The target is Late control gene D protein (GPD), from Alphaproteobacteria.

Target sequence: MSIAPAVVEIFWYRGTLLKDVTRFEDIDYSAATFDLQVRNYPDEATPLLTLGNAASNAQGVSCSTVTETIDGIEHTHSDVQIRLNETTGEAIRKSAPVGGDIELVFALDITGGGHEKTRRMRGKLILKAGEAL

Starting binder: SIIVRLPGFFGDPPAEYELREAEVDPERNVLRLVVVDEEGDTYFVTLRFSRRGRVVSMTIFELRR

In silico complex, binder last:
Amino acid sequence: MSIAPAVVEIFWYRGTLLKDVTRFEDIDYSAATFDLQVRNYPDEATPLLTLGNAASNAQGVSCSTVTETIDGIEHTHSDVQIRLNETTGEAIRKSAPVGGDIELVFALDITGGGHEKTRRMRGKLILKAGEAL
Amino acid sequence: SIIVRLPGFFGDPPAEYELREAEVDPERNVLRLVVVDEEGDTYFVTLRFSRRGRVVSMTIFELRR
Repeated sequence: MSIAPAVVEIFWYRGTLLKDVTRFEDIDYSAATFDLQVRNYPDEATPLLTLGNAASNAQGVSCSTVTETIDGIEHTHSDVQIRLNETTGEAIRKSAPVGGDIELVFALDITGGGHEKTRRMRGKLILKAGEAL
Repeated sequence: SIIVRLPGFFGDPPAEYELREAEVDPERNVLRLVVVDEEGDTYFVTLRFSRRGRVVSMTIFELRR
């Protein structure tokens, strides 16, 4: 049985650390391998960024499990954090035209720890121009 | 003032914040909030919901003033 990736748009504001956490329900990714690839556009030969497993306070992808009881049944979920340093975002902005949003594409693949390789997230990573309206 | 309780994600406990702004983005099924903690720090929070109304994703940024 295959699982389709979540299709999302993640906003990344100027000068900030990106910390995006997604809860994958009823699945244990604590021993999994993560592969986050960010590209300027689909099918770009060399990804702009490639990041894997990291400590929760470092750039990369990390996992923390959480347990929740629903209708008397205990469920274990995986909270997966994508963490990108503010310096990474500012470096990308230096190479881009001034004054506009930068639309990047990304995919997060998860494998290992008893799991077949699965693309669990994909979509746009949008570096927002300016903070003020 | 309005107090919102944000869910605990990634080992963090749920926490309460003063709500300053809220914007619904129905196209992306997200709620975007500007909130302030008890220390006066301001955050921009994006919550994504499942079709059943559960929060399934959270992004949080500290806003610089």

Every structure and binding change we discuss is computed by a model rather than measured.

## Design 1: F44H+T59N+F61A

The predicted grip of the F44H+T59N+F61A variant on the target tightens greatly. On binder strand 4, His44 keeps the old ring's contact with target Tyr13. On strand 5, Asn59 still hydrogen-bonds to target Asp20 and also reaches the backbone of Phe11. Ala61 gives up packing against target Trp12, Tyr13, Leu17 and Leu18, keeping only Thr16. Perhaps the bulky Phe61 fits awkwardly, but we cannot credit any single replacement. This becomes our baseline, the design to beat.

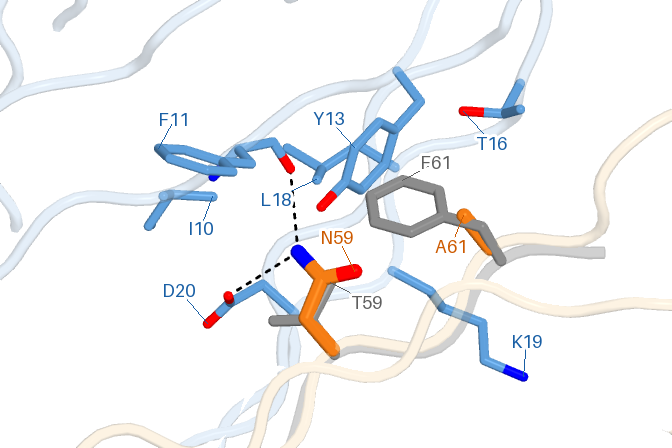
F61A and T59N near target Phe11, Thr16 and Asp20, with old side chains gray, new ones orange and target residues blue. Only one of the repeated predictions is pictured each time, with dashes for its possible hydrogen bonds; only those that persist from model to model count as bonds in the text.

## Design 2: A61N

Where A61N is made, this binder's predicted affinity climbs. Alanine only touches target Thr16, whereas asparagine hydrogen-bonds to it and to the backbone of Phe11 and Tyr13, and rests against Tyr13 too. An amide can both donate and accept hydrogen bonds, which probably suits these backbone groups. Next door, binder Glu62 gains a backbone pairing with target Leu17. We carry A61N forward.

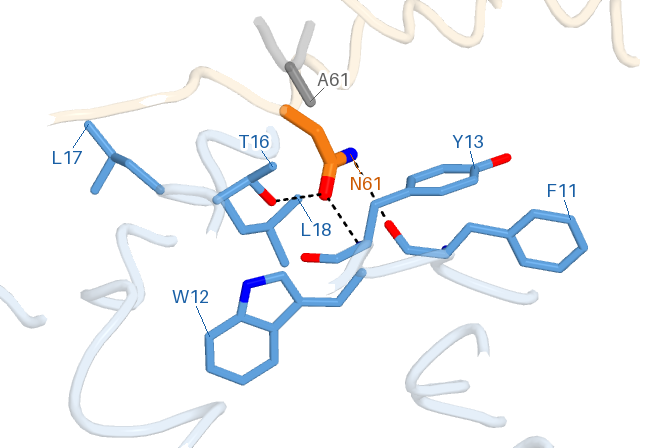
A61N beside target Phe11, Tyr13 and Thr16.

## Design 3: F9V+M58V+N61H

For F9V+M58V+N61H, the model expects binding to fall sharply. It cannot place the binder reliably, so we know only what is at stake: the loop residue Phe9 lying against target Val21 and Arg23, binder Met58's backbone pairing with Val21, and binder Asn61's hydrogen bonds. Any of these replacements could be responsible. The baseline stays.

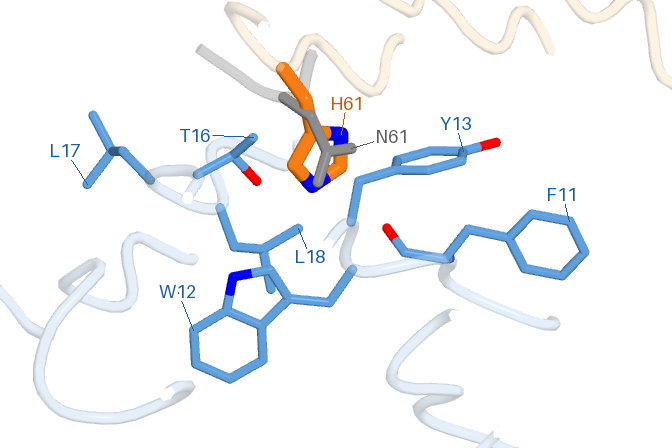
N61H with target Phe11, Tyr13 and Thr16.

## Design 4: H44F

If we introduce H44F, what we see in the prediction is roughly steady binding. The restored phenylalanine keeps target Tyr13 and adds Ala132 and Leu133. Binder Val34 also meets Leu133, while binder Ser57 loses its hydrogen bond to the backbone of target Val21. Either ring seems to serve here, and extra contact need not mean a better design. We keep histidine.

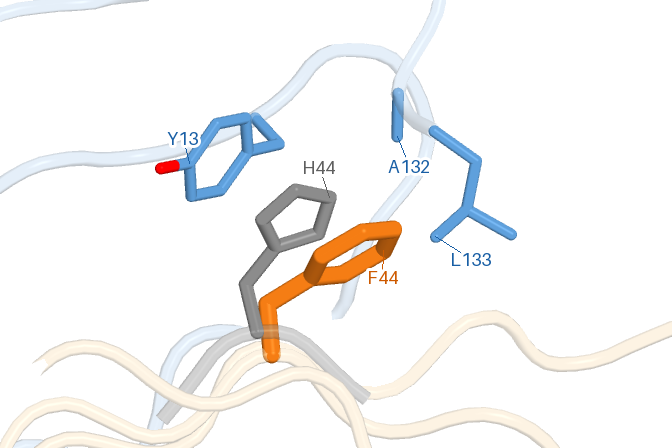
H44F beside target Tyr13, Ala132 and Leu133.

## Design 5: F9L+S57T+I60R

F9L+S57T+I60R is predicted to be unfavorable for binding. Binder Leu9 keeps target Val21 but trades Arg23 for Lys19. On strand 5, Thr57 hydrogen-bonds to target Thr22 instead of the Val21 backbone. Binder Arg60 preserves the backbone pairing with target Lys19, yet puts a positive charge beside that lysine. Repulsion and the missing aromatic ring are both plausible costs, and we leave these replacements behind.

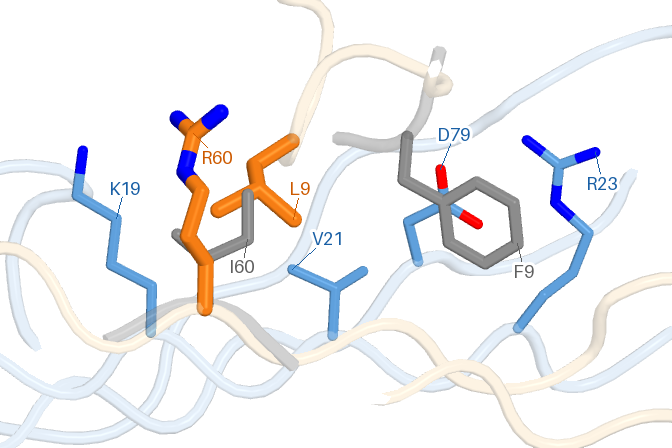
F9L and I60R near target Lys19, Val21 and Arg23.

## Design 6: R48P+S57E

With R48P+S57E, the modelled grip loosens drastically, and no trustworthy arrangement of the complex emerges. In the baseline, Arg48 on binder strand 4 leans on target Val8, and binder Ser57 bonds to the target's Val21 backbone. Proline lacks a backbone NH and often disrupts strands, while glutamate adds bulk and charge. Either could do the damage.

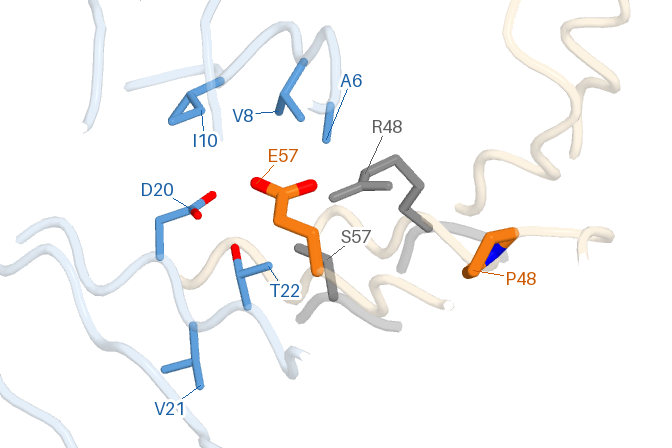
S57E and R48P with target Val8, Val21 and Thr22.

## Design 7: F9N+R32V+N61Y

Where F9N+R32V+N61Y is made, computed affinity drops steeply. Without a dependable structure, we can only reason from the baseline. Binder position 9 loses the ring that covers target Val21 and Arg23, and position 32, on strand 3, loses the long chain lying against target Phe11. Binder Tyr61 is also unlikely to reproduce the amide's hydrogen bonds.

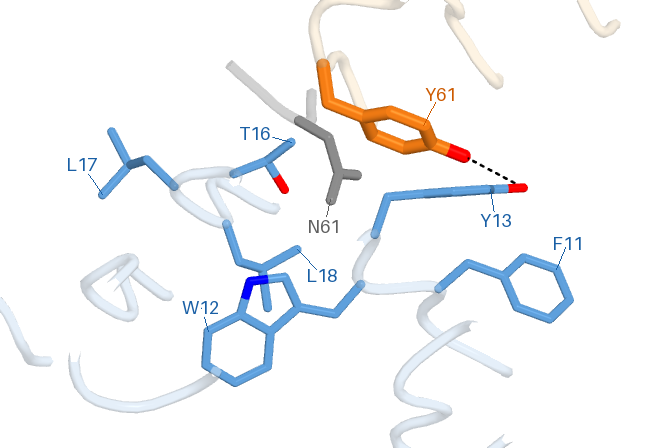
N61Y with target Phe11, Tyr13 and Thr16.

## Design 8: N59K

For N59K, the model expects a large fall in binding. Binder Asn59 hydrogen-bonds to target Asp20, so you might imagine a lysine forming a salt bridge there. Instead, the model no longer settles on a bound position. Lysine may be too long for this spot, and a nearby opposite charge is apparently not enough to make up for it.

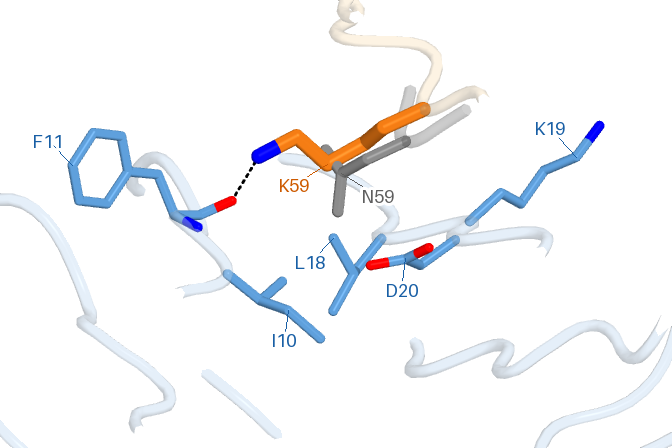
N59K near target Phe11, Lys19 and Asp20.

## Design 9: F10N

If we introduce F10N, we see looser predicted binding. Phe10, in the binder's loop, spreads across target Val21, Ser56, Ser62, Cys63, Ser64, Asp79 and Gln81. Asparagine keeps the Val21 contact and the backbone hydrogen bond to Asp79, and adds hydrogen bonds to Ser64 and Gln81. Although this patch is largely polar, those bonds seem to be worth less than the ring's broad coverage.

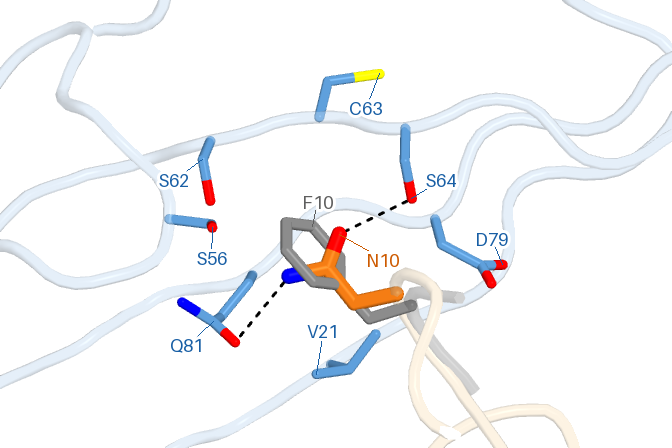
F10N among target Val21, Ser64, Asp79 and Gln81.

## Design 10: P14D+N59T+N61A

P14D+N59T+N61A is strongly unfavorable for binding in the model. Position 14, on binder strand 2, has no lasting target contact before or after. Binder Thr59 keeps the hydrogen bond to target Asp20 and packs against it and Leu18. Ala61 forfeits the binder's hydrogen bonds to target Phe11, Tyr13 and Thr16, and binder Phe10 loses part of its patch. Given design 2, removing Asn61 is a likely contributor.

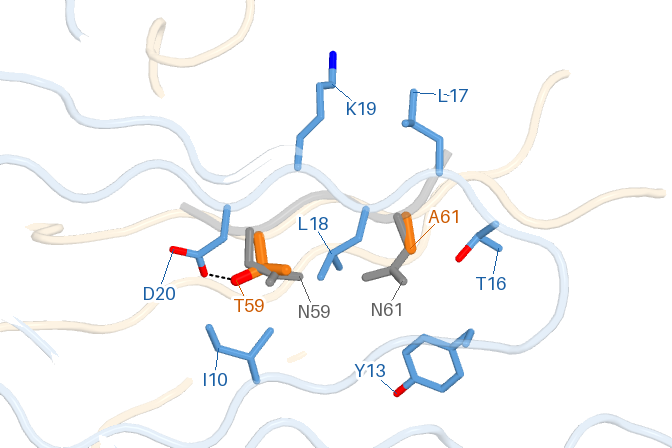
N61A and N59T near target Tyr13, Thr16, Leu18 and Asp20.

## Design 11: F10Y+R54K

The grip of the F10Y+R54K variant is expected to loosen. Binder Tyr10 retains the ring's packing and adds hydrogen bonds to target Ser62 and the Cys63 backbone. In another binder loop, Arg54 forms salt bridges with target Glu25 and Glu68, whereas lysine reaches only Glu25. The cost may lie in that lost bridge, or in stripping water from the tyrosine hydroxyl.

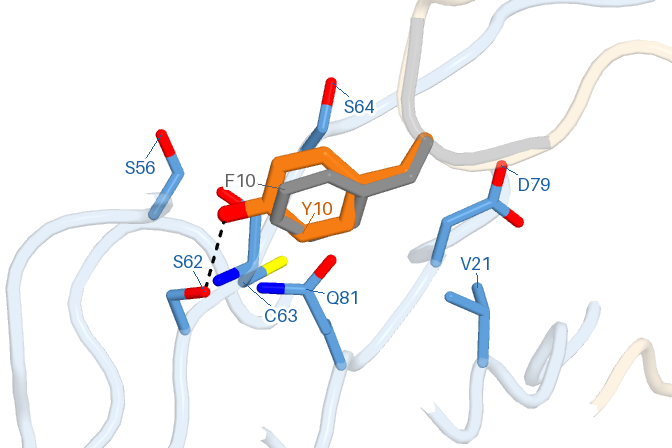
F10Y among target Ser62, Cys63, Ser64 and Asp79.

## Design 12: R48N

Where R48N is made, predicted affinity slips a long way. Binder Arg48 lies against target Val8, while the shorter asparagine finds no stable partner. Binder Ser57 also loses its bond to target Val21, though design 4 tolerates that. Arginine's long chain probably matters as a packing surface, but the contacts only partly explain so large a drop.

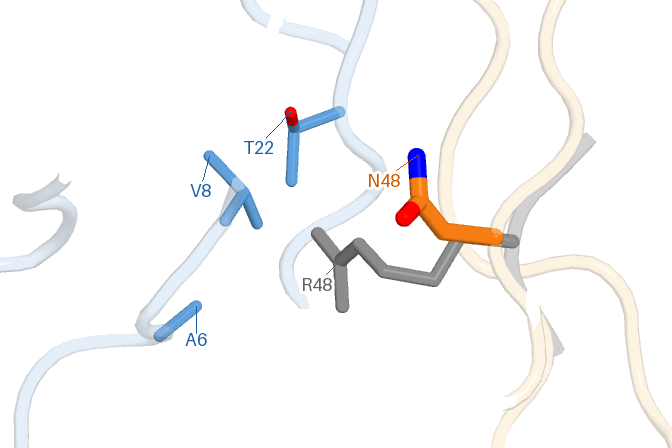
R48N near target Ala6, Val8 and Thr22.

## Design 13: F10N+R32F+L63Q

For F10N+R32F+L63Q, the model expects binding to fall markedly. Binder Asn10 holds only target Ser64 and Gln81, and its neighbor Phe9 loses target Arg23. Binder Phe32 meets target Phe11 as arginine does, and position 63, in a binder loop, merely grazes the target either way. F10N is already costly alone, and the other replacements may add to that.

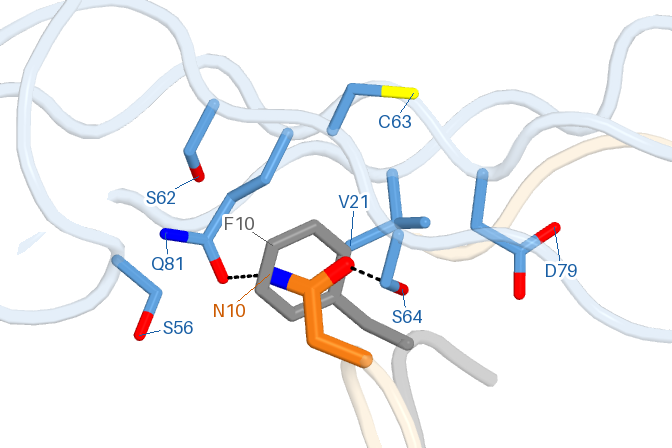
F10N with target Val21, Ser64 and Gln81.

## Design 14: F9E

Introduce F9E, and we see much looser binding in the model. The glutamate forms a salt bridge with target Lys19 but abandons Val21 and Arg23, and binder Phe10 loses its backbone hydrogen bond to target Asp79. This suggests that Phe9 both supplies packing and helps seat the loop, jobs that a new charge pair does not replace.

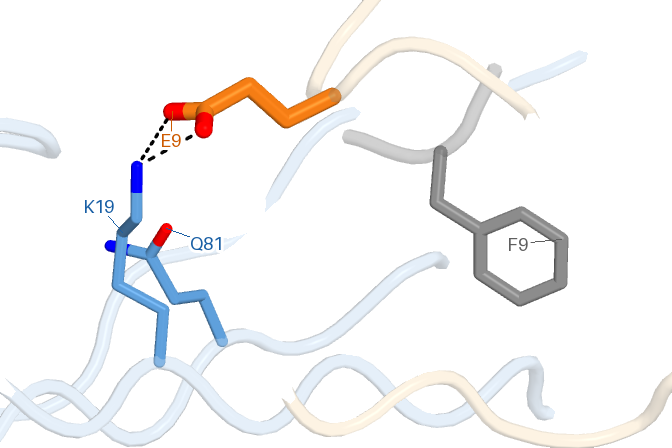
F9E near target Lys19 and Gln81, with the old binder laid onto the new pose.

## Design 15: S57A+N59T

S57A+N59T is predicted to be highly favorable for binding. Binder Ala57 gives up serine's hydrogen bond to the target's Val21 backbone and only brushes Val21 and Thr22. Binder Thr59 keeps the hydrogen bond to target Asp20 and adds packing against it.

These contacts hardly account for the size of the gain. Threonine favors strands, and alanine may avoid burying a hydroxyl, but neither replacement is tested alone. Both enter the baseline, returning position 59 to its starting residue.

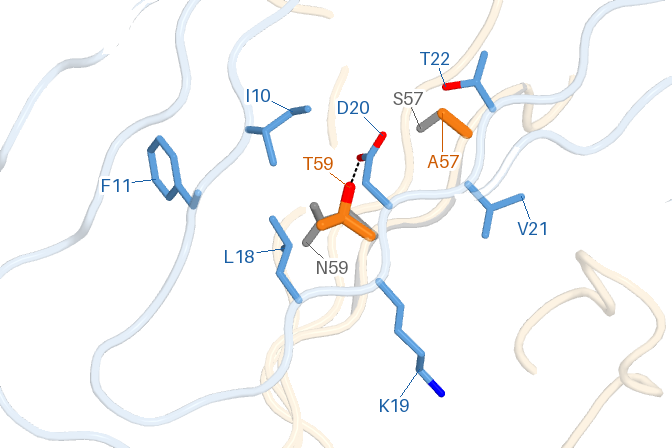
N59T and S57A beside target Asp20, Val21 and Thr22.

## Design 16: F10N+R32F

Against this new baseline, the computed grip of the F10N+R32F variant loosens greatly. Binder Asn10 again exchanges broad packing for hydrogen bonds to target Ser64 and Gln81. Binder Phe32 stays on target Phe11, while binder Arg28 stops packing against target Glu9. The drop exceeds that of F10N alone, which casts suspicion on R32F, although the baselines differ.

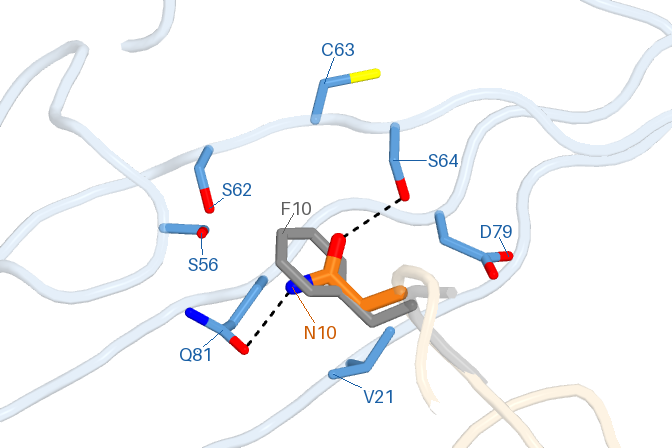
F10N beside target Val21, Ser64, Asp79 and Gln81.

## Design 17: R48T+N61E+E62K

Where R48T+N61E+E62K is made, expected affinity plunges, and the binder's placement becomes uncertain. Binder Arg48 and Asn61, which engage target Val8 and the stretch around Tyr13, both go. So does binder Glu62, which in the baseline rests on target Leu17 and forms a salt bridge with Lys19. A lysine there could turn attraction into repulsion, though we cannot separate the effects.

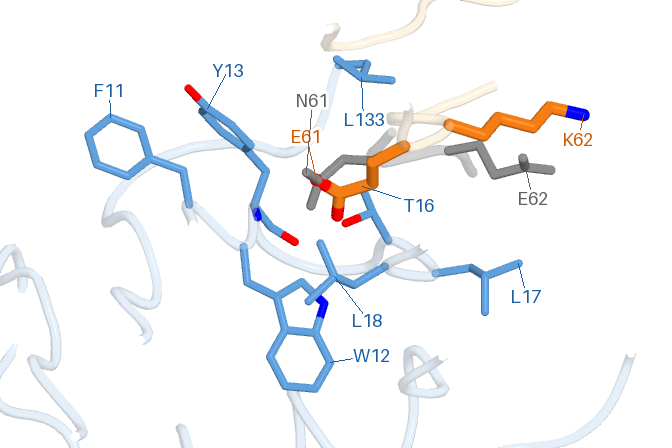
N61E and E62K near target Tyr13, Thr16 and Leu17, with the variant laid onto the earlier design's pose.

## Design 18: R32L+A57Y

For R32L+A57Y, the model expects binding to fall substantially. Binder Leu32 maintains contact with target Phe11. Unlike alanine, binder Tyr57 presses against target Asp20 and Thr22 and hydrogen-bonds to Asp20. Elsewhere, binder Phe10 loses its backbone bond to target Asp79, and binder Thr42 leaves target Leu133. The large ring may shift the binder, or losing Arg32 may matter more than its contacts suggest. The baseline stands.

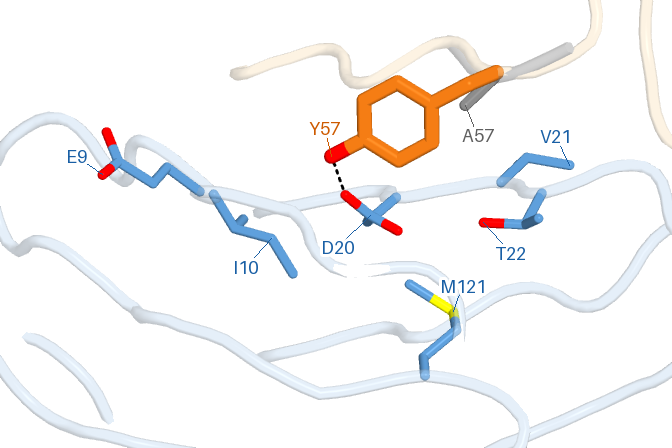
A57Y near target Asp20, Val21 and Thr22.

## What the predictions favor

The best binder is design 15, which differs from the start by F44H+S57A+F61N and is predicted to bind far more tightly.

Final sequence: SIIVRLPGFFGDPPAEYELREAEVDPERNVLRLVVVDEEGDTYHVTLRFSRRGRVVAMTINELRR

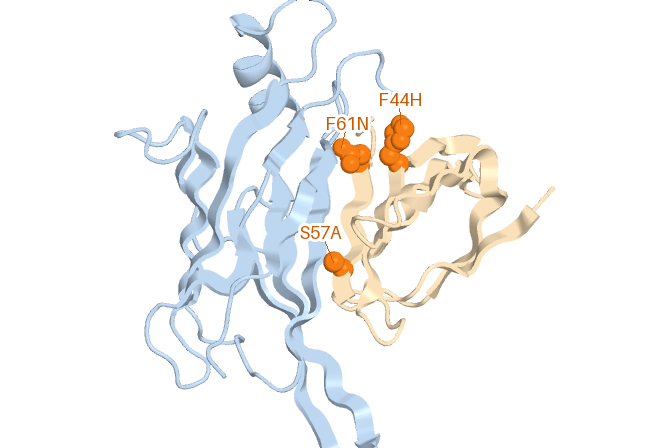
The final complex, with the target pale blue, the binder pale orange and the side chains that differ from the start as orange spheres.

The predictions favor a binder that pairs its strand 5 with the target, backbone to backbone, joining binder positions 56, 58, 60 and 62 to target Arg23, Val21, Lys19 and Leu17. Between those positions they favor compact side chains: alanine at 57 together with threonine at 59, which bonds to target Asp20, and asparagine at 61 for target Thr16 and the nearby backbone.

Around that strand, they favor phenylalanines at binder positions 9 and 10 for broad packing, and arginine at 48 to reach target Val8. Binder position 44 accepts histidine or phenylalanine. With less certainty, since they change only in combinations, they favor keeping binder Arg32 against target Phe11, Arg54 against Glu25 and Glu68, and Glu62 against Lys19.

They argue against trading the binder's loop rings for polar side chains, shortening residue 48 or putting lysine at 59. More tentatively, they discourage bulk at 57 or 61, proline in strand 4 and positive charge beside target Lys19. On this target, a new hydrogen bond or salt bridge does not appear to repay the loss of a well-seated loop ring.